The binder covers a mostly helical surface of the DUF5615 domain-containing protein from Pedobacter, where aromatic and aliphatic side chains lie among charged and polar ones.

The target sequence is: MNNWEIWTDTNISPIIAKWLSEYTNFKTKSSFSLNLHSVDDFTIFRMAQIKKNVIIISKDSDFKELIDWFGAPPKLILIKFGNCSNKLFWQKLEPKINSALEVLLNKKEEVNVISIT

The starting design, a minibinder of 73 residues, is: MKVDLKKLDFEILKEIASESDKYEAYRVLLYIYMYAYANGKDKLIKDLHKILRENRAEFRRVWNEMIEELAKQ

Modelled complex:
Amino acid sequence: MNNWEIWTDTNISPIIAKWLSEYTNFKTKSSFSLNLHSVDDFTIFRMAQIKKNVIIISKDSDFKELIDWFGAPPKLILIKFGNCSNKLFWQKLEPKINSALEVLLNKKEEVNVISIT
Amino acid sequence: MKVDLKKLDFEILKEIASESDKYEAYRVLLYIYMYAYANGKDKLIKDLHKILRENRAEFRRVWNEMIEELAKQ
């Protein structure tokens, strides 16, 4: 049983969070469902640190810089592919998401940030 | 310690960082960092990074203590 949950950034559609929740073993929440869609990234980061077992999925490299300075958790999946429809976004994410999560949660080596291209 | 947010420059940040009470010093610097990030003060963020780079581990320790306090509420 894992107690990690996924938070998707504001510029990722809530439907992607729904599909992640259905496809993975992780509870997934969008920034909209967390009422964080209108707040700055540092506030989101701070709340994720209070929650502790949070993986952020975001297109925004600011979270990578925050992890560098303040440490994990949270952990980060950084989306590198460009803007696209939700269908195409999911087609690019789905084949890579489970292995990315497995790497981030590997207890033998601490990996805190992984990019999906 | 009282800080005028309108006149923050690198020398004032260094003065704050030199205070003997390091917990309060870094706590003040962290609140300035939150202000800077929320208001897009990129120069101030860069200046804070210069000061904190040499003491990153202690800065993280103070930050973690602040997070623990907030988590109890």
């Amino acid at each position: 049983m894992n107690n990690w949950e996924i938070w998707t950034d504001t510029n990722i559609s809530p439907i992607i969070a729904k599909w992640l929740s259905e496809y993975t073993n992780f509870k997934t929440k969008s920034s909209f469902s967390l009422n964080l869609h209108s707040v700055d990234d540092f506030t989101i980061f701070r709340m994720a640190q209070i929650k502790k077992n949070v993986i952020i999925i975001s297109k925004d490299s600011d979270f990578k810089e925050l992890i560098d300075w303040f440490g994990a958790p949270p952990k980060l999946i950084l989306i590198k592919f460009g803007n696209c429809s939700n269908k195409l976004f999911w087609q690019k994410l789905e084949p890579k998401i489970n292995s990315a999560l497995e790497v981030l949660l590997n207890k033998k080596e601490e990996v805190n940030v992984i990019s999906i291209t | 310690m009282k800080v005028d947010l309108k006149k923050l420059d690198f020398e004032i940040l260094k003065e704050i960082a030199s205070e003997s009470d390091k917990y309060e010093a870094y706590r003040v610097l962290l609140y300035i960092y939150m202000y800077a990030y929320a208001n897009g003060k990129d120069k101030l963020i860069k200046d804070l990074h210069k000061i904190l780079r040499e003491n990153r581990a202690e800065f993280r320790r103070v930050w973690n203590e602040m997070i623990e306090e907030l988590a109890k509420q």

One stretch of the target contributes Phe42, Arg46, Gln49 and Ile50 to this surface, and another contributes Leu66, Asp68, Trp69 and Phe70. The binder meets them with its second, third and fourth helices. All structures and effects on binding described here are computed, not measured. Each mutant is compared with the parent sequence, meaning the best design up to that point.

The first change, Met34Phe, replaces a methionine in the binder's second helix that lies against target Phe42 and Arg46. It is predicted to be damaging and is set aside. The mutant cannot be placed reliably on the target, so its contacts are unknown, but a rigid ring may fit poorly where a flexible chain can adapt.

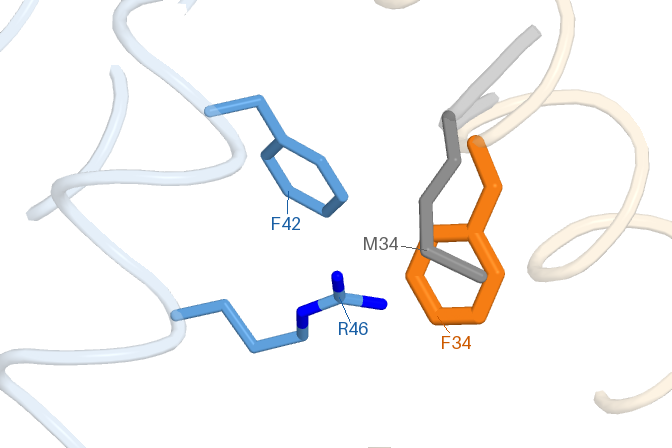
Met34Phe is shown beside target Phe42 and Arg46, with the old side chain in gray, the new one in orange and target residues in blue. Throughout, dashed lines are the polar contacts of just the one model drawn; a bond that most other predictions lack is treated as absent in the text.

Arg60Glu reverses a charge in the fourth helix, where the arginine hydrogen-bonds to the backbone of target Asp68 and Trp69 and rests on target Phe70. Predicted binding is greatly reduced, and the arginine stays. No dependable model of the complex emerges. Glutamate cannot donate hydrogen bonds to backbone carbonyls and may also be repelled by target Asp68.

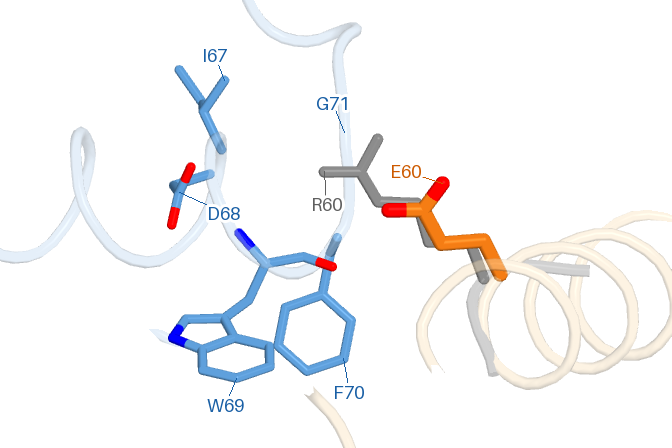
Arg60Glu is laid onto the parent's pose, near target Asp68, Trp69 and Phe70.

Tyr33Val/Phe59Tyr/Trp63Thr alters three binder aromatics that all touch target Phe70. Binder Tyr33 also meets target Phe42, while binder Trp63 contacts target Phe42 and Arg46 and hydrogen-bonds to target Gln49. The mutant comes out far behind in the prediction and is dropped. Its position on the target is uncertain. Lost aromatic packing is a plausible cause, though this mutant cannot apportion blame among its changes.

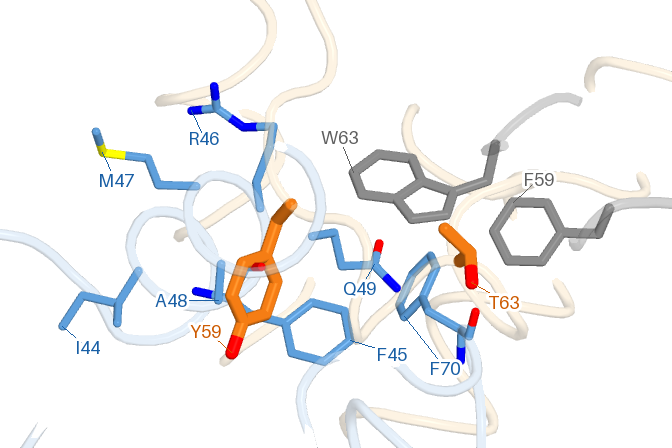
Trp63Thr and Phe59Tyr are laid onto the parent's pose, with target residues including Arg46, Gln49 and Phe70.

Trp63Arg changes only the tryptophan, with its contacts to target Phe42, Arg46, Gln49 and Phe70. This is a much poorer predicted binder, leaving the parent sequence as it was. No reliable binding mode is found. Arginine probably cannot replace the broad indole surface, and it would bring a positive charge close to target Arg46.

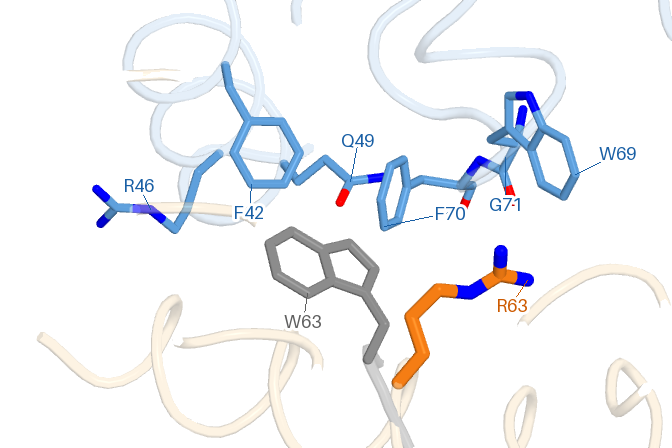
Trp63Arg is laid onto the parent's pose, among target Phe42, Arg46, Gln49 and Phe70.

Arg56Lys exchanges one basic residue for another in the fourth helix, where the arginine forms a salt bridge with target Asp68 and lies along target Trp69. The change is predicted to be advantageous and enters the parent sequence. Lysine keeps the Trp69 contact and hydrogen-bonds to the Asp68 backbone in place of the salt bridge. Its smaller charged group may simply fit this spot more comfortably.

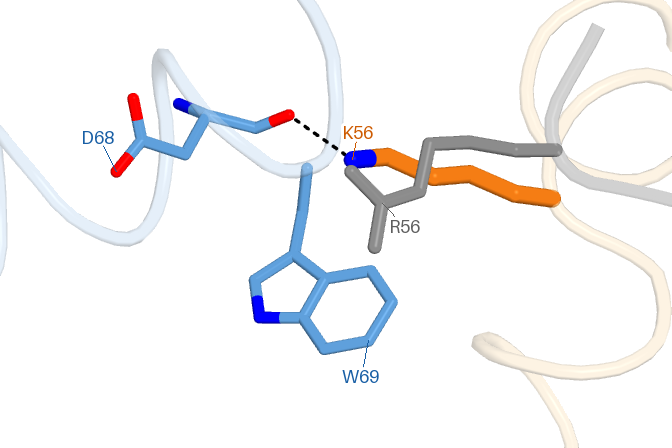
Arg56Lys is shown with target Asp68 and Trp69.

Leu13Ile/His49Gln/Leu70Phe spans three binder helices. In the parent sequence, Leu13 has no persistent target contact, His49 packs against and hydrogen-bonds to target Trp69, and Leu70 touches target Arg46 and Ile50. Predicted binding is improved, and all three changes are carried forward. Binder Gln49 touches target Trp69 without the hydrogen bond, and binder Arg53 loses its contact with that ring. Binder Phe70 keeps the leucine's partners and may cover them more fully, but the changes are not separated here.

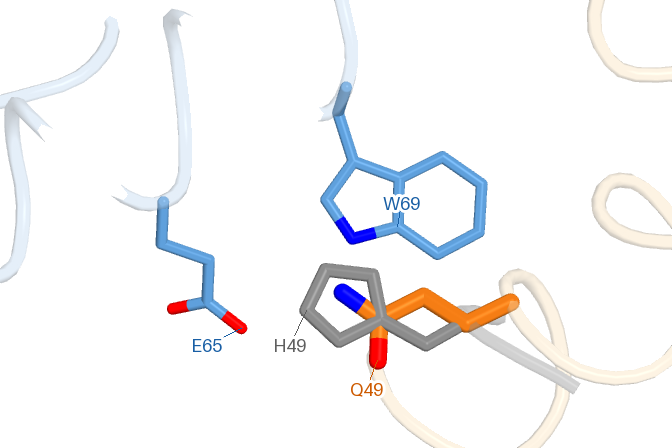
His49Gln is shown with target Glu65 and Trp69.

Ala38Gly removes a methyl group from the second helix, at a residue that only grazes target Asp40. The change is predicted to be tolerated, but brings no gain and is not kept. Glycine makes the same marginal contact, and binder Arg53 returns to target Trp69. The methyl group appears to contribute little.

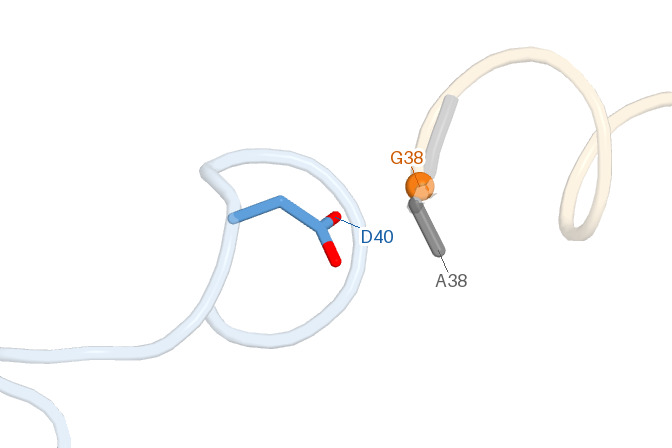
Ala38Gly is shown with target Asp40.

Gln49His restores the binder's starting residue at a position where glutamine rests against target Trp69. The mutant comes out ahead in the prediction and becomes the parent sequence. Histidine packs against the same tryptophan, with no hydrogen bond in this model, while binder Phe59 loses contact with it. These contacts do not explain the gain, although a flat ring may suit the indole better. The result suggests that the earlier triple mutant owes its advantage to Leu13Ile, Leu70Phe or both.

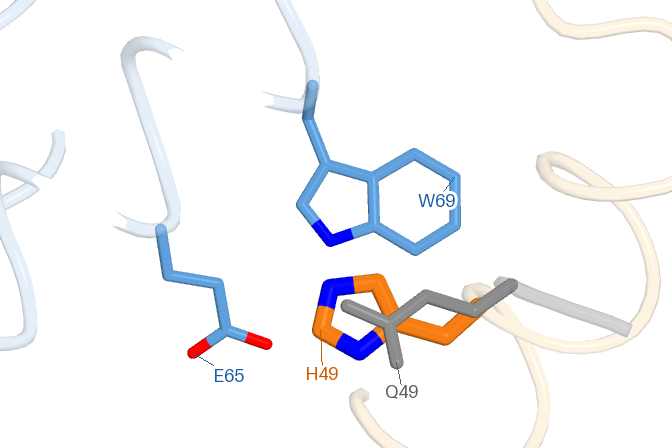
Gln49His is shown with target Glu65 and Trp69.

Phe70Tyr adds a hydroxyl to the binder ring that covers target Arg46 and Ile50. The change is predicted to be severely damaging and is rejected. Tyrosine still reaches Ile50 but no longer Arg46, perhaps because accommodating the hydroxyl shifts the ring away from the arginine.

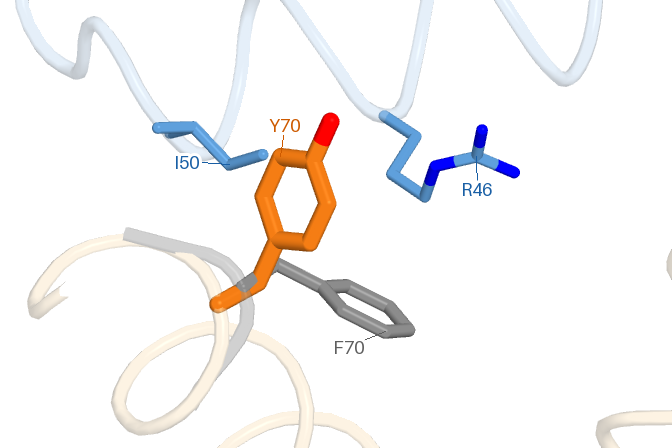
Binder Phe70Tyr is shown with target Arg46 and Ile50.

Phe70Glu replaces the same binder ring, lying on target Arg46 and Ile50, with an acid. Predicted binding is reduced, though less than with tyrosine, and phenylalanine is retained. Glutamate forms a salt bridge with Arg46 and still touches Ile50. The charge pair may compensate in part for the lost nonpolar surface.

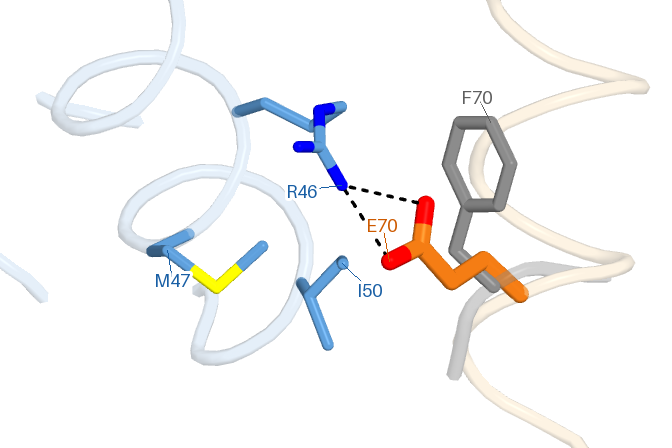
Binder Phe70Glu is shown with target Arg46, Met47 and Ile50.

Ala38Pro returns to the binder alanine that brushes target Asp40. The mutant is a poorer predicted binder and is discarded. Proline sits more firmly against Asp40 and binder Phe59 regains target Trp69, but binder Tyr37 loses target Leu66. Since glycine is tolerated here, the likely problem is proline's constrained ring, which could distort the helix and move the neighbouring tyrosine.

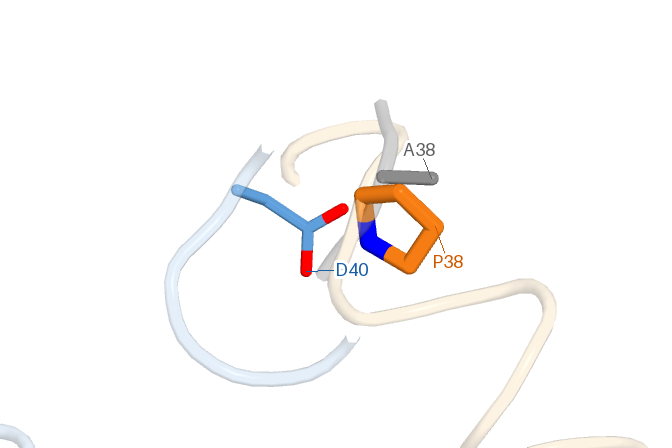
Ala38Pro is shown with target Asp40.

Ile67Phe enlarges a residue of the binder's fourth helix that sits among target Arg46, Gln49 and Ile50. It comes out far behind in the prediction, so isoleucine remains. The new ring reaches only Ile50, and binder Phe70 loses both Arg46 and Ile50. Binder Lys56 also trades its backbone hydrogen bond for a salt bridge with target Asp68. The ring seems too bulky, levering this end of the helix off the target.

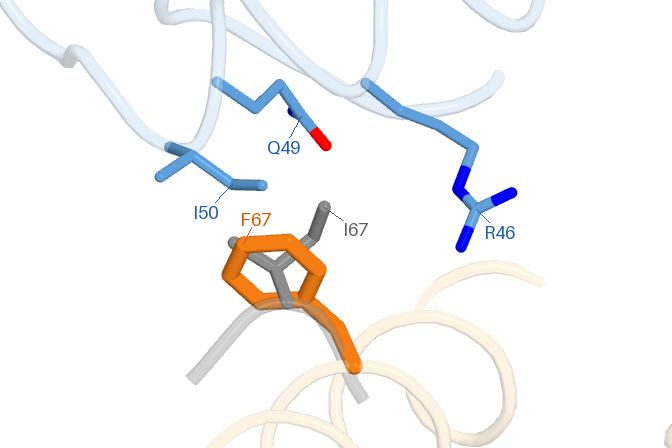
Binder Ile67Phe is shown with target Arg46, Gln49 and Ile50.

One helical turn further on, Ala71Phe replaces a binder alanine in faint contact with target Ile50. Predicted binding is sharply reduced, and the change is not adopted. Although the phenylalanine packs against Ile50, binder Ile67 loses target Gln49, and binder Phe70 parts from target Arg46 and Ile50. The new contact apparently comes at the price of displacing established ones.

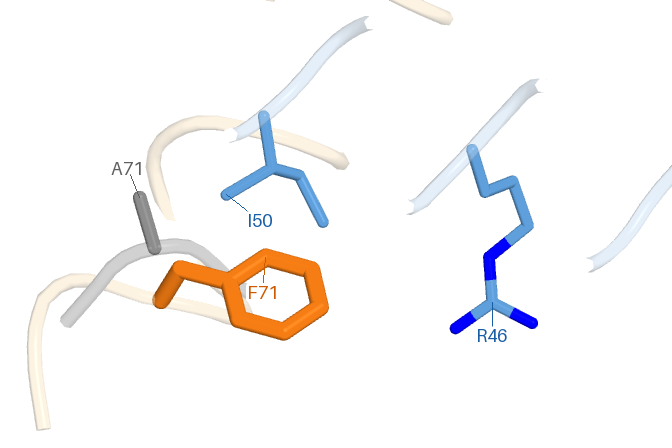
Ala71Phe is shown with target Arg46 and Ile50.

Leu52Met alters a residue of the binder's third helix that leans on target Trp69. This mutant is a better predicted binder and becomes the parent sequence. Methionine keeps that contact and also reaches target Phe70. Its longer, unbranched chain probably fills space beside the two rings without crowding its neighbours.

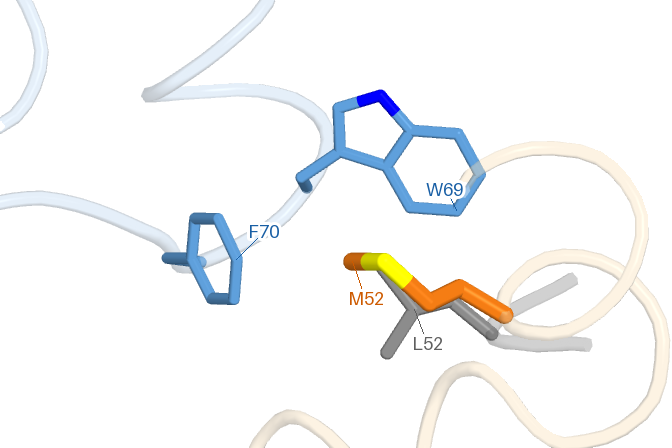
Leu52Met is shown with target Trp69 and Phe70.

Trp63Ile puts an aliphatic residue in place of the binder tryptophan that spans target Phe42, Arg46 and Phe70 and hydrogen-bonds to target Gln49. The change is predicted to be highly damaging and is not kept. The complex again cannot be modelled with confidence. Together with the arginine mutant, this suggests that the position needs the size and shape of the indole, and perhaps its hydrogen bond, beyond mere hydrophobicity.

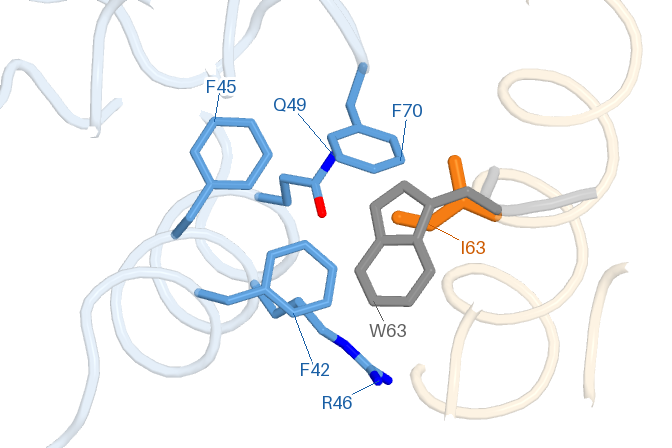
Trp63Ile is shown with target Phe42, Phe45, Arg46, Gln49 and Phe70.

Glu54Lys reverses the charge of a third-helix residue that makes no lasting contact with the target. Predicted binding is essentially unchanged, and the parent sequence stands. Lysine finds no partner either, which presumably explains why charge matters so much less here than at binder position 60.

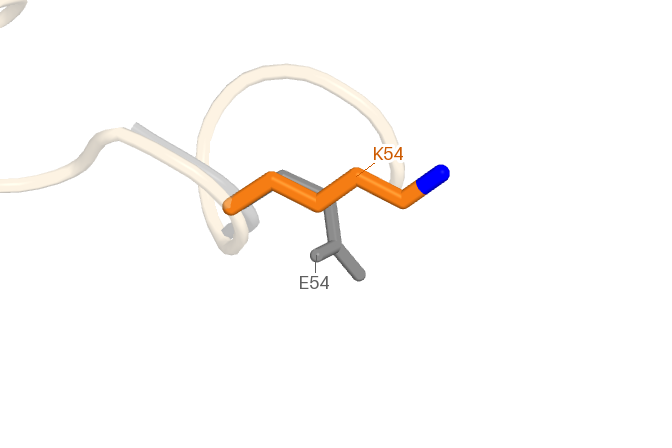
Glu54Lys is shown, with no target residue close enough to be drawn.

Tyr37Arg replaces a second-helix ring that contacts target Asp40, Phe42 and Leu66. The mutant comes out about level in the prediction, so tyrosine is kept. Arginine holds on to Phe42, gives up Asp40 and Leu66, and forms a salt bridge with target Asp41. The electrostatic gain may roughly offset the lost packing.

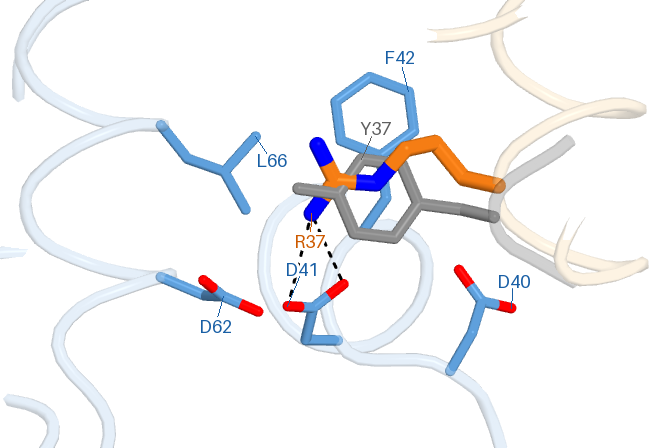
Tyr37Arg is shown with target Asp40, Asp41, Phe42, Asp62 and Leu66.

Val28Ala shortens a second-helix side chain that has no stable contact with the target. It is predicted to be tolerated, without an advantage that would carry it forward. Alanine likewise stays out of the interface, and the smaller residue seems not to disturb the binding face.

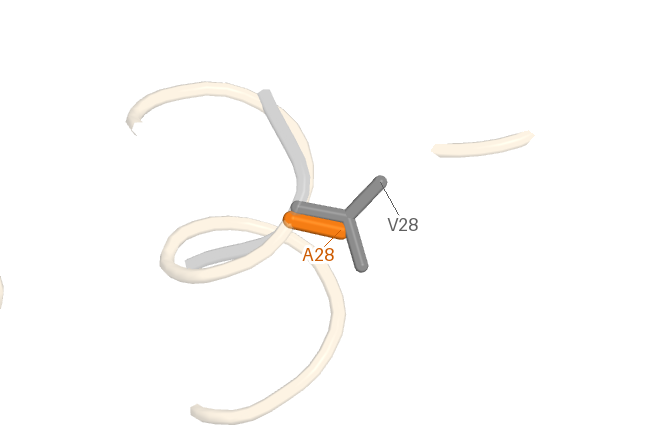
Val28Ala is shown, with no target residue near enough to appear.

The best design overall is the parent sequence established by Leu52Met, which differs from the start by Leu13Ile/Leu52Met/Arg56Lys/Leu70Phe. It is a far better predicted binder than the starting design, and its interface is modelled with confidence.

Its sequence is: MKVDLKKLDFEIIKEIASESDKYEAYRVLLYIYMYAYANGKDKLIKDLHKIMRENKAEFRRVWNEMIEEFAKQ

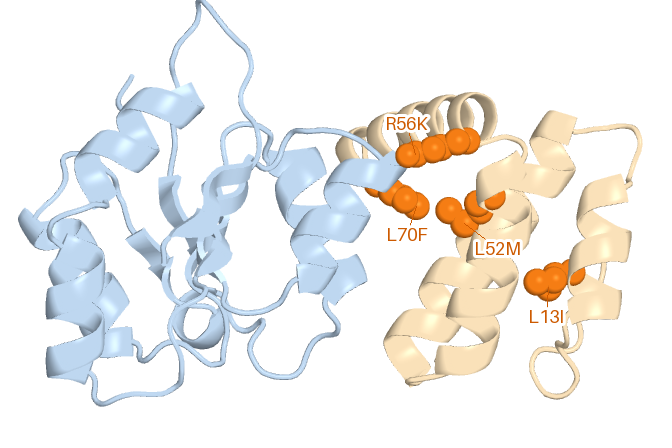
The whole final complex is shown with the target in pale blue, the binder in pale orange and the side chains that differ from the start as orange spheres.

The predictions favor a binder that closely covers target Phe42, Trp69 and Phe70 and offers hydrogen bonds to the backbone of target Asp68 and Trp69. At the centre they favor tryptophan at binder position 63 and arginine at 60. Around target Trp69, they prefer lysine to arginine at binder position 56, histidine to glutamine at 49, and methionine to leucine at 52. Flexible methionine is also preferred to phenylalanine at binder position 34. Binder Leu30 and Tyr33 add nonpolar cover, although neither is tested alone. Over target Arg46 and Ile50, the favored pair is binder Ile67 and Phe70, though the advantage of that phenylalanine over leucine is never separated from Leu13Ile.

There is predicted latitude at binder positions 28 and 54, away from the interface, and near target Asp40, where binder position 37 accepts tyrosine or arginine and 38 accepts alanine or glycine. The predictions argue against replacing binder Trp63, and against an acid at binder position 60, tyrosine or glutamate at 70, proline at 38 and bulky rings at 67 or 71. On this surface, an added contact or salt bridge is not expected to help if it costs the packing already in place.